# A nanobody against a DUF6916 domain

The binder covers a patch of strands and adjoining loops on its target, a DUF6916 domain-containing protein from Alphaproteobacteria. The strands offer mostly hydrophobic side chains, while the loops are rich in amides that can form hydrogen bonds. All structures and binding outcomes here are computational estimates, and none has been measured.

Target sequence: MTDLSTLVLDSFAPHVGTAFVLEHPEVQETFTLVDATALSSHDHPMKKRDPFSLFFHGSRTDIQFNQQILPLKHEVMGELEIFVVPIARNDDGTIRYQAVFN

Starting nanobody: QVQLQESGGGLVQAGGSLRLSCAASGNIDSFIGVGWYRQAPGKEREFVAGIYGDGTYYADSVKGRFTISRDNAKNTVYLQMNSLKPEDTAVYYCAANRAYSLHEYWGQGTQVTVSS

Predicted complex (target, then binder):
Amino acid sequence: MTDLSTLVLDSFAPHVGTAFVLEHPEVQETFTLVDATALSSHDHPMKKRDPFSLFFHGSRTDIQFNQQILPLKHEVMGELEIFVVPIARNDDGTIRYQAVFN
Amino acid sequence: QVQLQESGGGLVQAGGSLRLSCAASGNIDSFIGVGWYRQAPGKEREFVAGIYGDGTYYADSVKGRFTISRDNAKNTVYLQMNSLKPEDTAVYYCAANRAYSLHEYWGQGTQVTVSS
Repeated sequence: MTDLSTLVLDSFAPHVGTAFVLEHPEVQETFTLVDATALSSHDHPMKKRDPFSLFFHGSRTDIQFNQQILPLKHEVMGELEIFVVPIARNDDGTIRYQAVFN
Repeated sequence: QVQLQESGGGLVQAGGSLRLSCAASGNIDSFIGVGWYRQAPGKEREFVAGIYGDGTYYADSVKGRFTISRDNAKNTVYLQMNSLKPEDTAVYYCAANRAYSLHEYWGQGTQVTVSS
């Protein structure tokens, strides 16, 4: 299990476009990392690292994961537990998720 | 078990404000993130706003008008709703997830009605 407190924007930026697979015994879903962007630190004066946001798209149109920590596996980054929020439904019916790292 | 109770709904004129509260009780050690969702008649439940740690999240339709905040001492999450519109009319639910679980806990909902 990767320690999330050590990850920075550049940890994820090389992996934009790649799959993060949900580790769940009964539900199959794949989250494609579609964007990684810096956030303003002015809104977070007590931050331990420069804040950033990740955006994922789910692959299914029939499932939405509400705000929760997802256990994900990535071929390079290994196993990660990432808190996501379903911020929008995409035009193709899949869900757009956001994860904020502060 | 986490138990969630919403309050603060009601009838308000367009342009007005309401503040919703989501109080959590029970086994609070599993309380990790809170989201507000709403459901209008005949529509799917949709995300409104969420908070986890220092991070806040908003649906595009409410950005700039709604503010989510947390009072850790009271184990309560607030949704300040300003500049309300008739299309904000819905039952508002808070939801929380336990750590390392895909199971969600929901409150009973509170009605918000915005008259034109």

Numbering runs sequentially along each chain, without an antibody scheme. Residues belong to the binder unless marked as the target's.

At the start, Phe47, Tyr52 and Tyr57 cover the strands around target Phe83 and Val85. Tyr37, Glu104 and the Ala95 backbone hydrogen-bond to the loop bearing target Asn66 and Gln67, and Glu44 forms a salt bridge with target Arg89. Each mutant is made from and compared with the working design, the best one so far.

## CDR1 and CDR2

Problem: Is binding up, down or flat with asparagine in place of Gly55?

Solution: Sharply up, in the prediction. Glycine only grazes target Asn102, whereas asparagine hydrogen-bonds to it and rests against target Val100, probably filling unused space. Tyr37 gains contact with target Pro86, although Tyr57 loses its bond to the backbone of target Val100. This mutant becomes the working design.

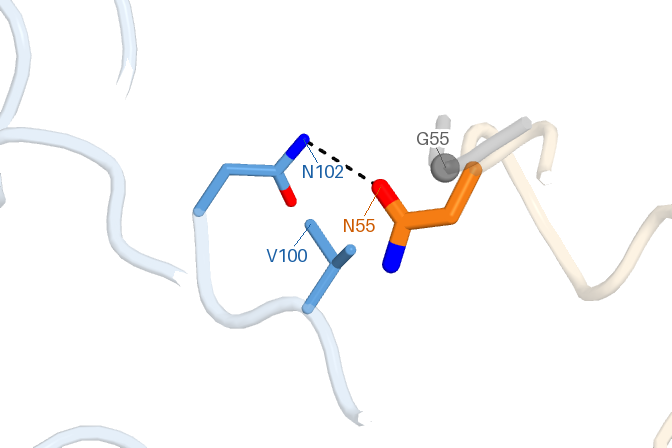
Asparagine (orange) in place of Gly55 (gray), with target Val100 and Asn102 (blue). Only one of the repeated predictions is pictured each time, with dashes for its possible hydrogen bonds; the text counts only contacts that most of the models share.

Problem: Would proline in place of Gly33 be expected to raise or lower binding?

Solution: Lower it, most likely. Proline turns faint contacts into packing against target Phe83 and a backbone hydrogen bond with target Gln67. However, Tyr37 loses its bond to that glutamine's backbone, which may outweigh the gains in this setting.

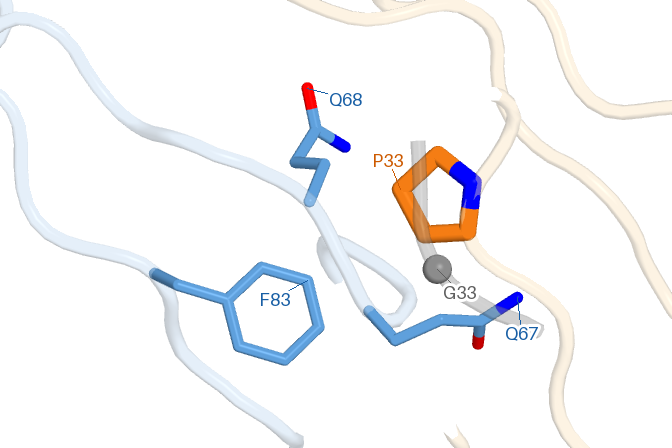
Proline in place of Gly33, with target Gln67, Gln68 and Phe83.

Problem: Does binding improve with alanine in place of Gly33, serine in place of Asn55 and asparagine in place of Ser101?

Solution: No, predicted binding is worse. Alanine meets target Phe83, serine keeps the contacts of Asn55, and position 101 still has no lasting partner. Asn97 even gains a hydrogen bond to target Gln67, so the contacts do not explain the decline.

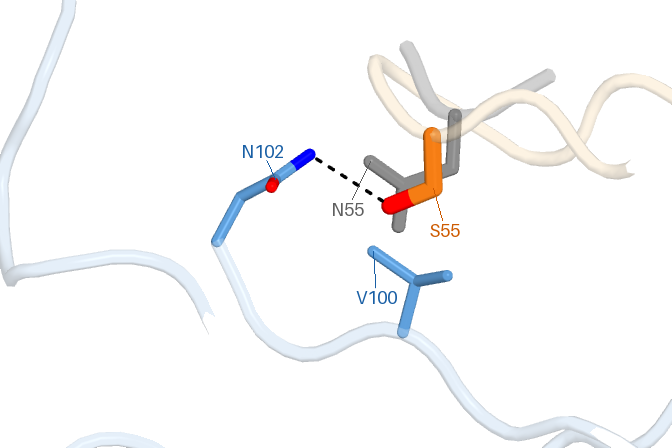
Serine in place of Asn55, with target Val100 and Asn102.

Problem: Up, down or flat: binding with lysine in place of Gly35, glycine in place of Asn55 and phenylalanine in place of Tyr57?

Solution: Far down, as modelled, with no reliable binding pose. The mutant undoes the helpful Asn55 substitution, removes a hydroxyl over the strands and may crowd target Gln67 with lysine. These effects cannot be separated.

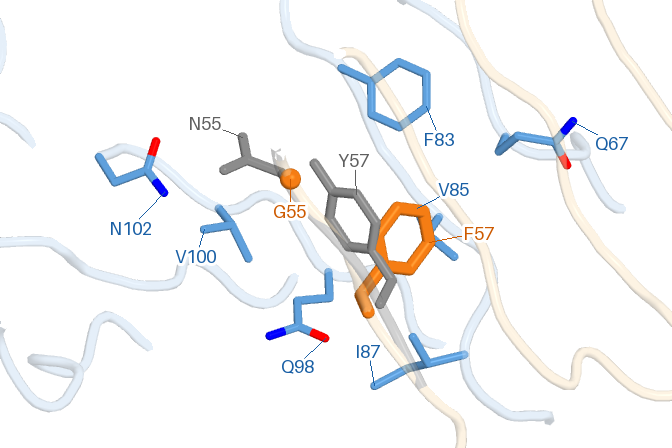
Phenylalanine in place of Tyr57 and glycine in place of Asn55, overlaid on the earlier pose near target Phe83, Val85 and Val100.

## CDR3 and the neighbouring loops

Problem: Should aspartate in place of Glu104 raise or lower binding?

Solution: Neither; predicted binding stays about the same. Glutamate touches target Asn66 and bonds to its backbone, and the shorter acid still touches and hydrogen-bonds to that residue. The working design keeps Glu104.

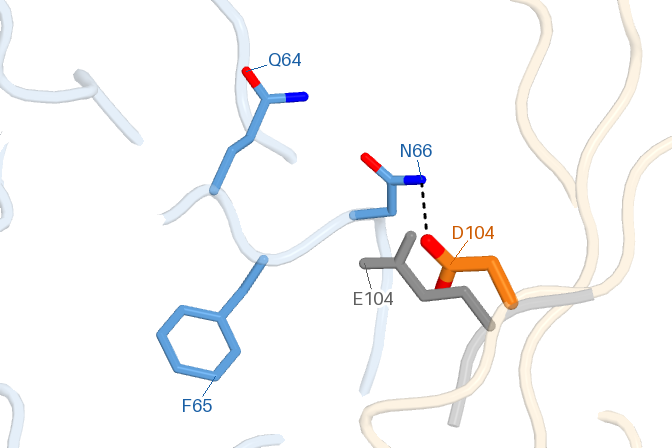
Aspartate in place of Glu104, with target Gln64, Phe65 and Asn66.

Problem: Does the nanobody bind better with tryptophan in place of Tyr52, aspartate in place of Asn97 and isoleucine in place of Leu102?

Solution: No, it is predicted to bind far worse, and its placement is uncertain. In the working design, Tyr52 lies against target Ile69 and Phe83, Asn97 against target Gln68, and Leu102 against target His24, Val27 and Phe65. Added bulk, charge or altered branching could each disturb that fit.

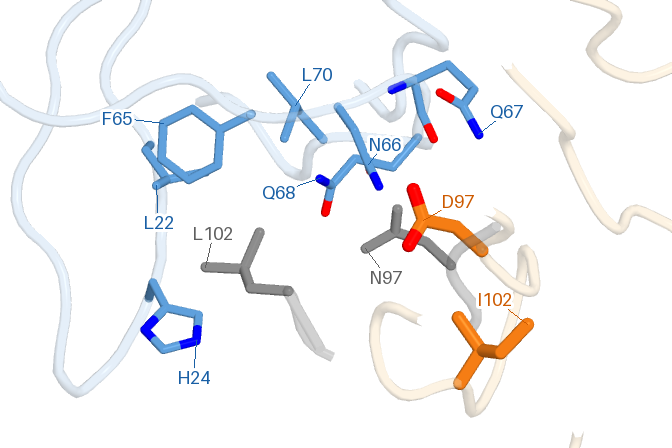
Isoleucine in place of Leu102 and aspartate in place of Asn97, overlaid on the earlier pose near target His24, Phe65 and Gln68.

Problem: Is binding up, down or flat with proline in place of Gly33, glutamine in place of Tyr57 and asparagine in place of Tyr100?

Solution: Up, by prediction. Proline nestles against target Gln67, Gln68, Ile69 and Phe83, where glycine offers little. Glutamine keeps the tyrosine's contacts with target Phe83, Val85 and Val100, adds target Ala99, and hydrogen-bonds to target Gln98 and the backbone of target Phe83. Position 100 lets go of target Pro71 and Glu81, while Asn55 trades its bond to target Asn102 for contact with target Phe83.

Since proline alone is unfavorable, its companions probably matter, but neither is tested separately. All three substitutions enter the working design.

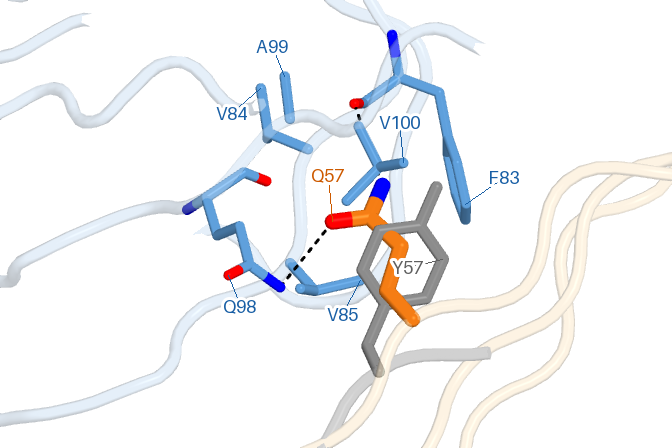
Glutamine in place of Tyr57, with target Phe83, Val85, Gln98, Ala99 and Val100.

Problem: Would phenylalanine in place of Pro33, lysine in place of Gly35 and tryptophan in place of Tyr58 raise or lower binding?

Solution: They are expected to lower it greatly, and no dependable pose emerges. Pro33 already sits against the target, while Gly35 and Tyr58 skim target Gln67 and Gln98, respectively. Every replacement is larger, so crowding is plausible.

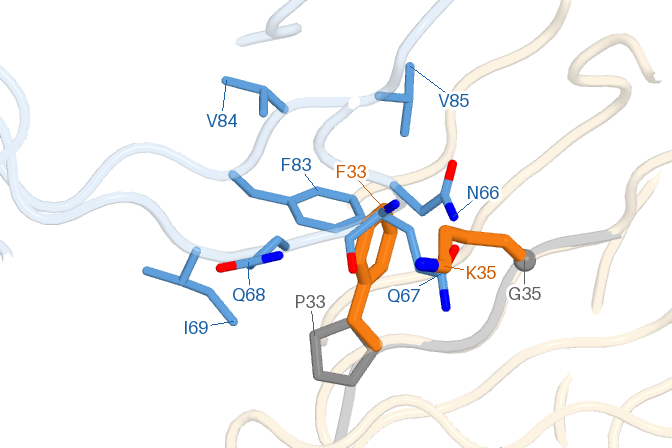
Phenylalanine in place of Pro33 and lysine in place of Gly35, overlaid on the earlier pose near target Gln67, Ile69 and Phe83.

Problem: Does binding improve with serine in place of Asp29, threonine in place of Ser101 and aspartate in place of Glu104?

Solution: No, computed binding is much worse, and the nanobody shifts. Position 29 stays unengaged, while position 101, previously free, hydrogen-bonds to target Asn102. Position 104 loses target Asn66, and Gln57 loses its packing against target Phe83. The new bonds apparently fail to compensate.

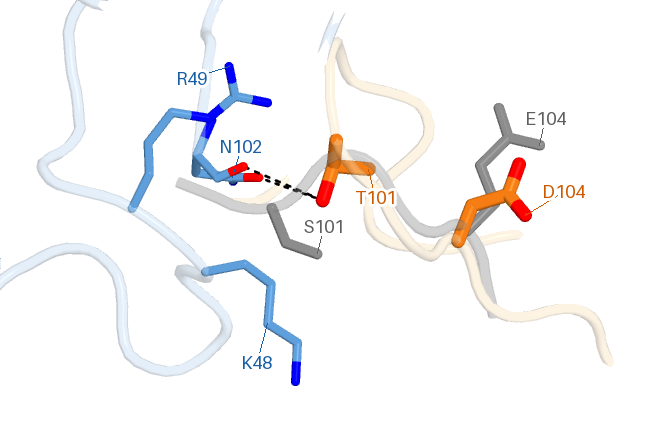
Threonine in place of Ser101 and aspartate in place of Glu104, with the earlier binder overlaid on the new pose near target Lys48, Arg49 and Asn102.

Problem: Up, down or flat: binding with alanine in place of Gly35, serine in place of Asn55 and methionine in place of Leu102?

Solution: Steeply down in the model, with the pose in doubt. Asn55 now touches target Phe83 and bonds to the backbone of target Val100, which serine may not reach. Crowding at target Gln67 or a poorer fit at target His24 could also contribute.

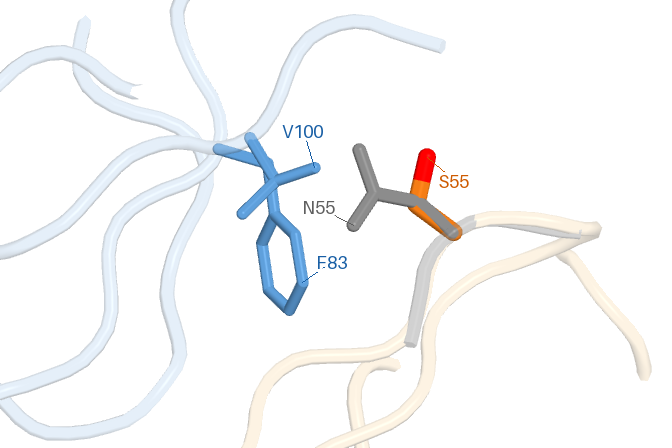
Serine in place of Asn55, overlaid on the earlier pose near target Phe83 and Val100.

## The strand face and its flanking loops

Problem: Would tryptophan in place of Gln57 raise or lower binding?

Solution: It is predicted to lower it greatly, leaving no trustworthy pose. Glutamine's slender amide bonds to target Gln98 and the backbone of target Phe83. A broad, rigid indole probably cannot reproduce that arrangement.

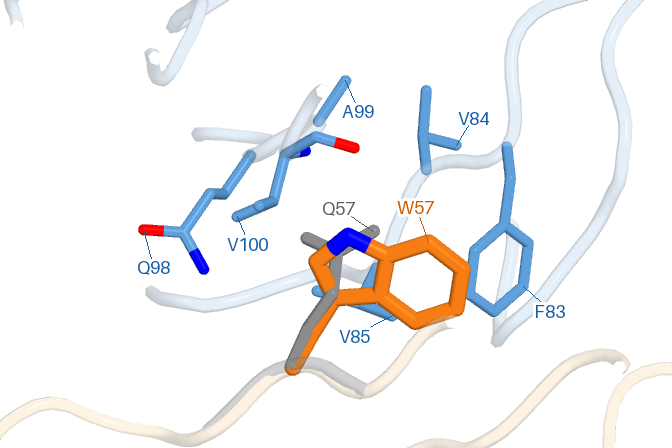
Tryptophan in place of Gln57, overlaid on the earlier pose near target Phe83, Val85 and Gln98.

Problem: Does aspartate in place of Glu104 help the current working design bind better?

Solution: No, modelled binding is far worse, and the pose is unresolved. Glu104 hydrogen-bonds to target Asn66, and a shorter acid may now fall short. The same substitution is neutral in the earlier working design, so its effect appears to depend on the surrounding loops.

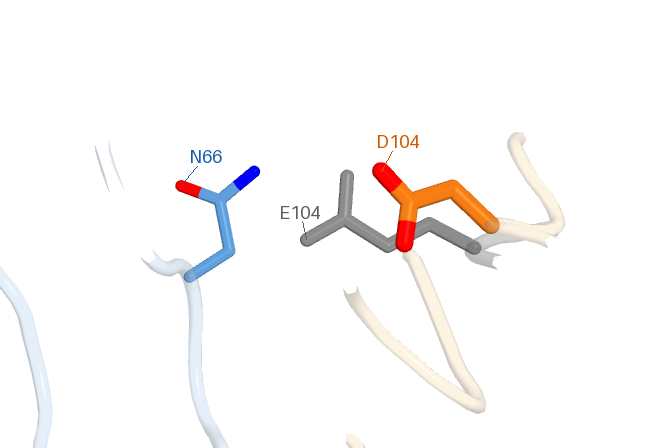
Aspartate in place of Glu104, overlaid on the earlier pose near target Asn66.

Problem: Is binding up, down or flat with valine in place of Leu102?

Solution: Far down, by computation, with no convincing placement. Leucine leans on target His24. Valine is also hydrophobic, but it is shorter and branches nearer the backbone, suggesting that reach and shape matter.

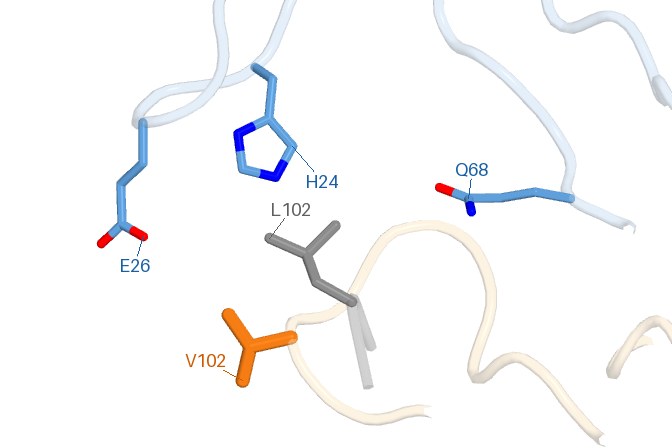
Valine in place of Leu102, overlaid on the earlier pose near target His24, Glu26 and Gln68.

Problem: Would asparagine in place of Asp54, asparagine in place of Gln57 and isoleucine in place of Leu102 raise or lower binding?

Solution: They are expected to lower it sharply, and the pose is unreliable. The shorter amide at 57 may miss target Gln98 and Phe83, though the lost charge at 54 or new branching beside target His24 could equally be responsible.

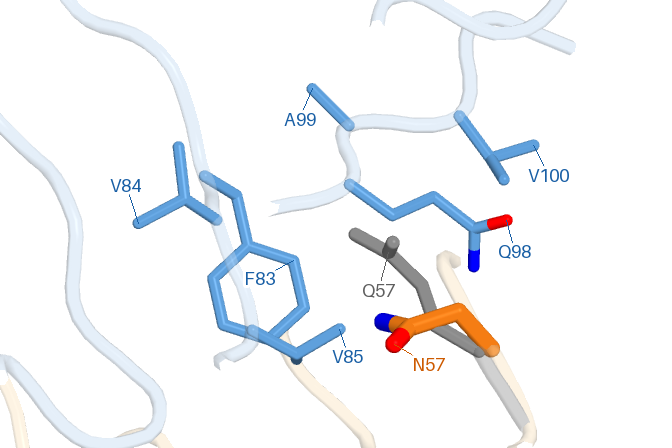
Asparagine in place of Gln57, overlaid on the earlier pose near target Phe83, Gln98 and Val100.

Problem: Does binding improve with phenylalanine in place of Gly35, isoleucine in place of Asn97 and phenylalanine in place of Leu102?

Solution: No, predicted binding falls steeply, with no settled pose. Gly35 and Asn97 brush target Gln67, and Leu102 meets target His24. Bulky hydrophobic groups may suit this polar region poorly, but no single substitution can be blamed.

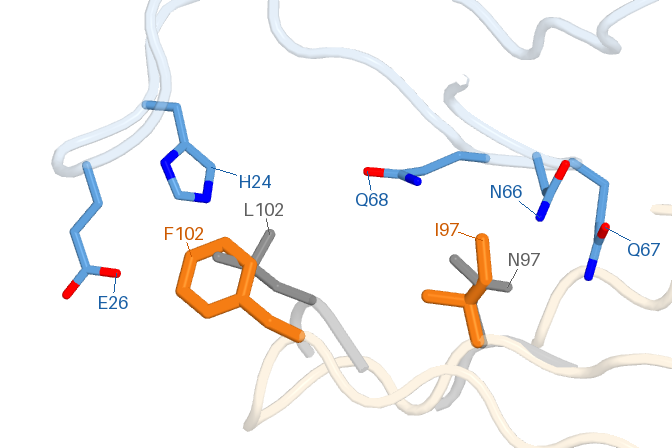
Phenylalanine in place of Leu102 and isoleucine in place of Asn97, overlaid on the earlier pose near target His24, Gln67 and Gln68.

## The CDR2 rim

Problem: Up, down or flat: binding with leucine in place of Asp54?

Solution: Far down, as predicted. Aspartate only grazes target Asn102, and leucine finds no lasting partner. So small a change in contact does not explain the loss.

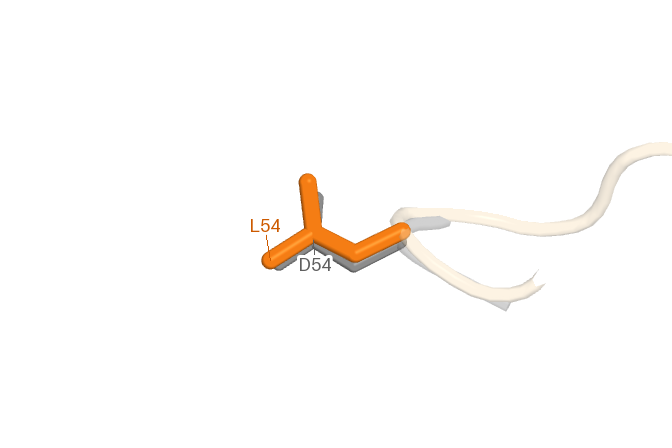
Leucine in place of Asp54, with no target residue near enough to draw.

Problem: Would glycine in place of Asp54 raise or lower binding?

Solution: It is expected to lower it greatly. Glycine also loses the faint contact with target Asn102. Because both larger and smaller replacements fare badly, aspartate may contribute through its charge or by shaping CDR2.

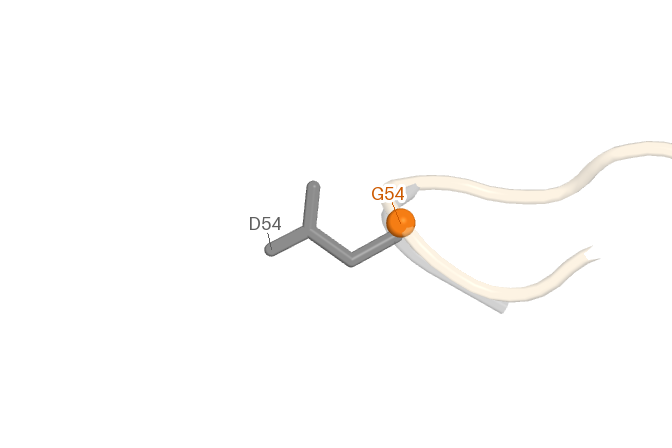
Glycine in place of Asp54, with no target residue near enough to draw.

## The whole interface

The best design carries proline in place of Gly33, asparagine in place of Gly55, glutamine in place of Tyr57 and asparagine in place of Tyr100. Its predicted binding is far better than the starting nanobody's, and its interface is modelled with moderate confidence.

Final nanobody: QVQLQESGGGLVQAGGSLRLSCAASGNIDSFIPVGWYRQAPGKEREFVAGIYGDNTQYADSVKGRFTISRDNAKNTVYLQMNSLKPEDTAVYYCAANRANSLHEYWGQGTQVTVSS

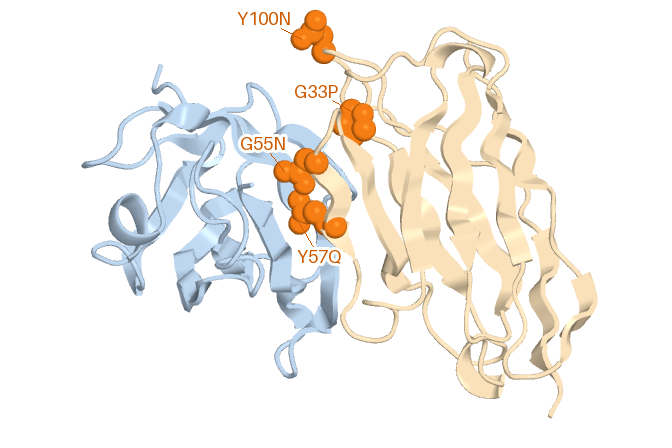
The final complex, with the target pale blue, the binder pale orange and the substituted side chains as orange spheres.

Over the target's hydrophobic strands, the predictions favor aromatic packing by Phe47 and Tyr52, together with amides at 55 and 57 that reach the target's backbone. Pro33 is favored only alongside Gln57 and Asn100. Around the strands, the favored design keeps hydrogen bonds from Tyr37, Glu104 and the Ala95 backbone to the loop at target Asn66 and Gln67, the acidic Glu44 opposite target Arg89, and Leu102 against target His24.

The predictions also favor retaining Asp54 despite its sparse contact, and avoiding tryptophan at 57 or shorter side chains at 102 and 104. Glycine remains the safer choice at 35, although its replacements are tested only in combination with other substitutions.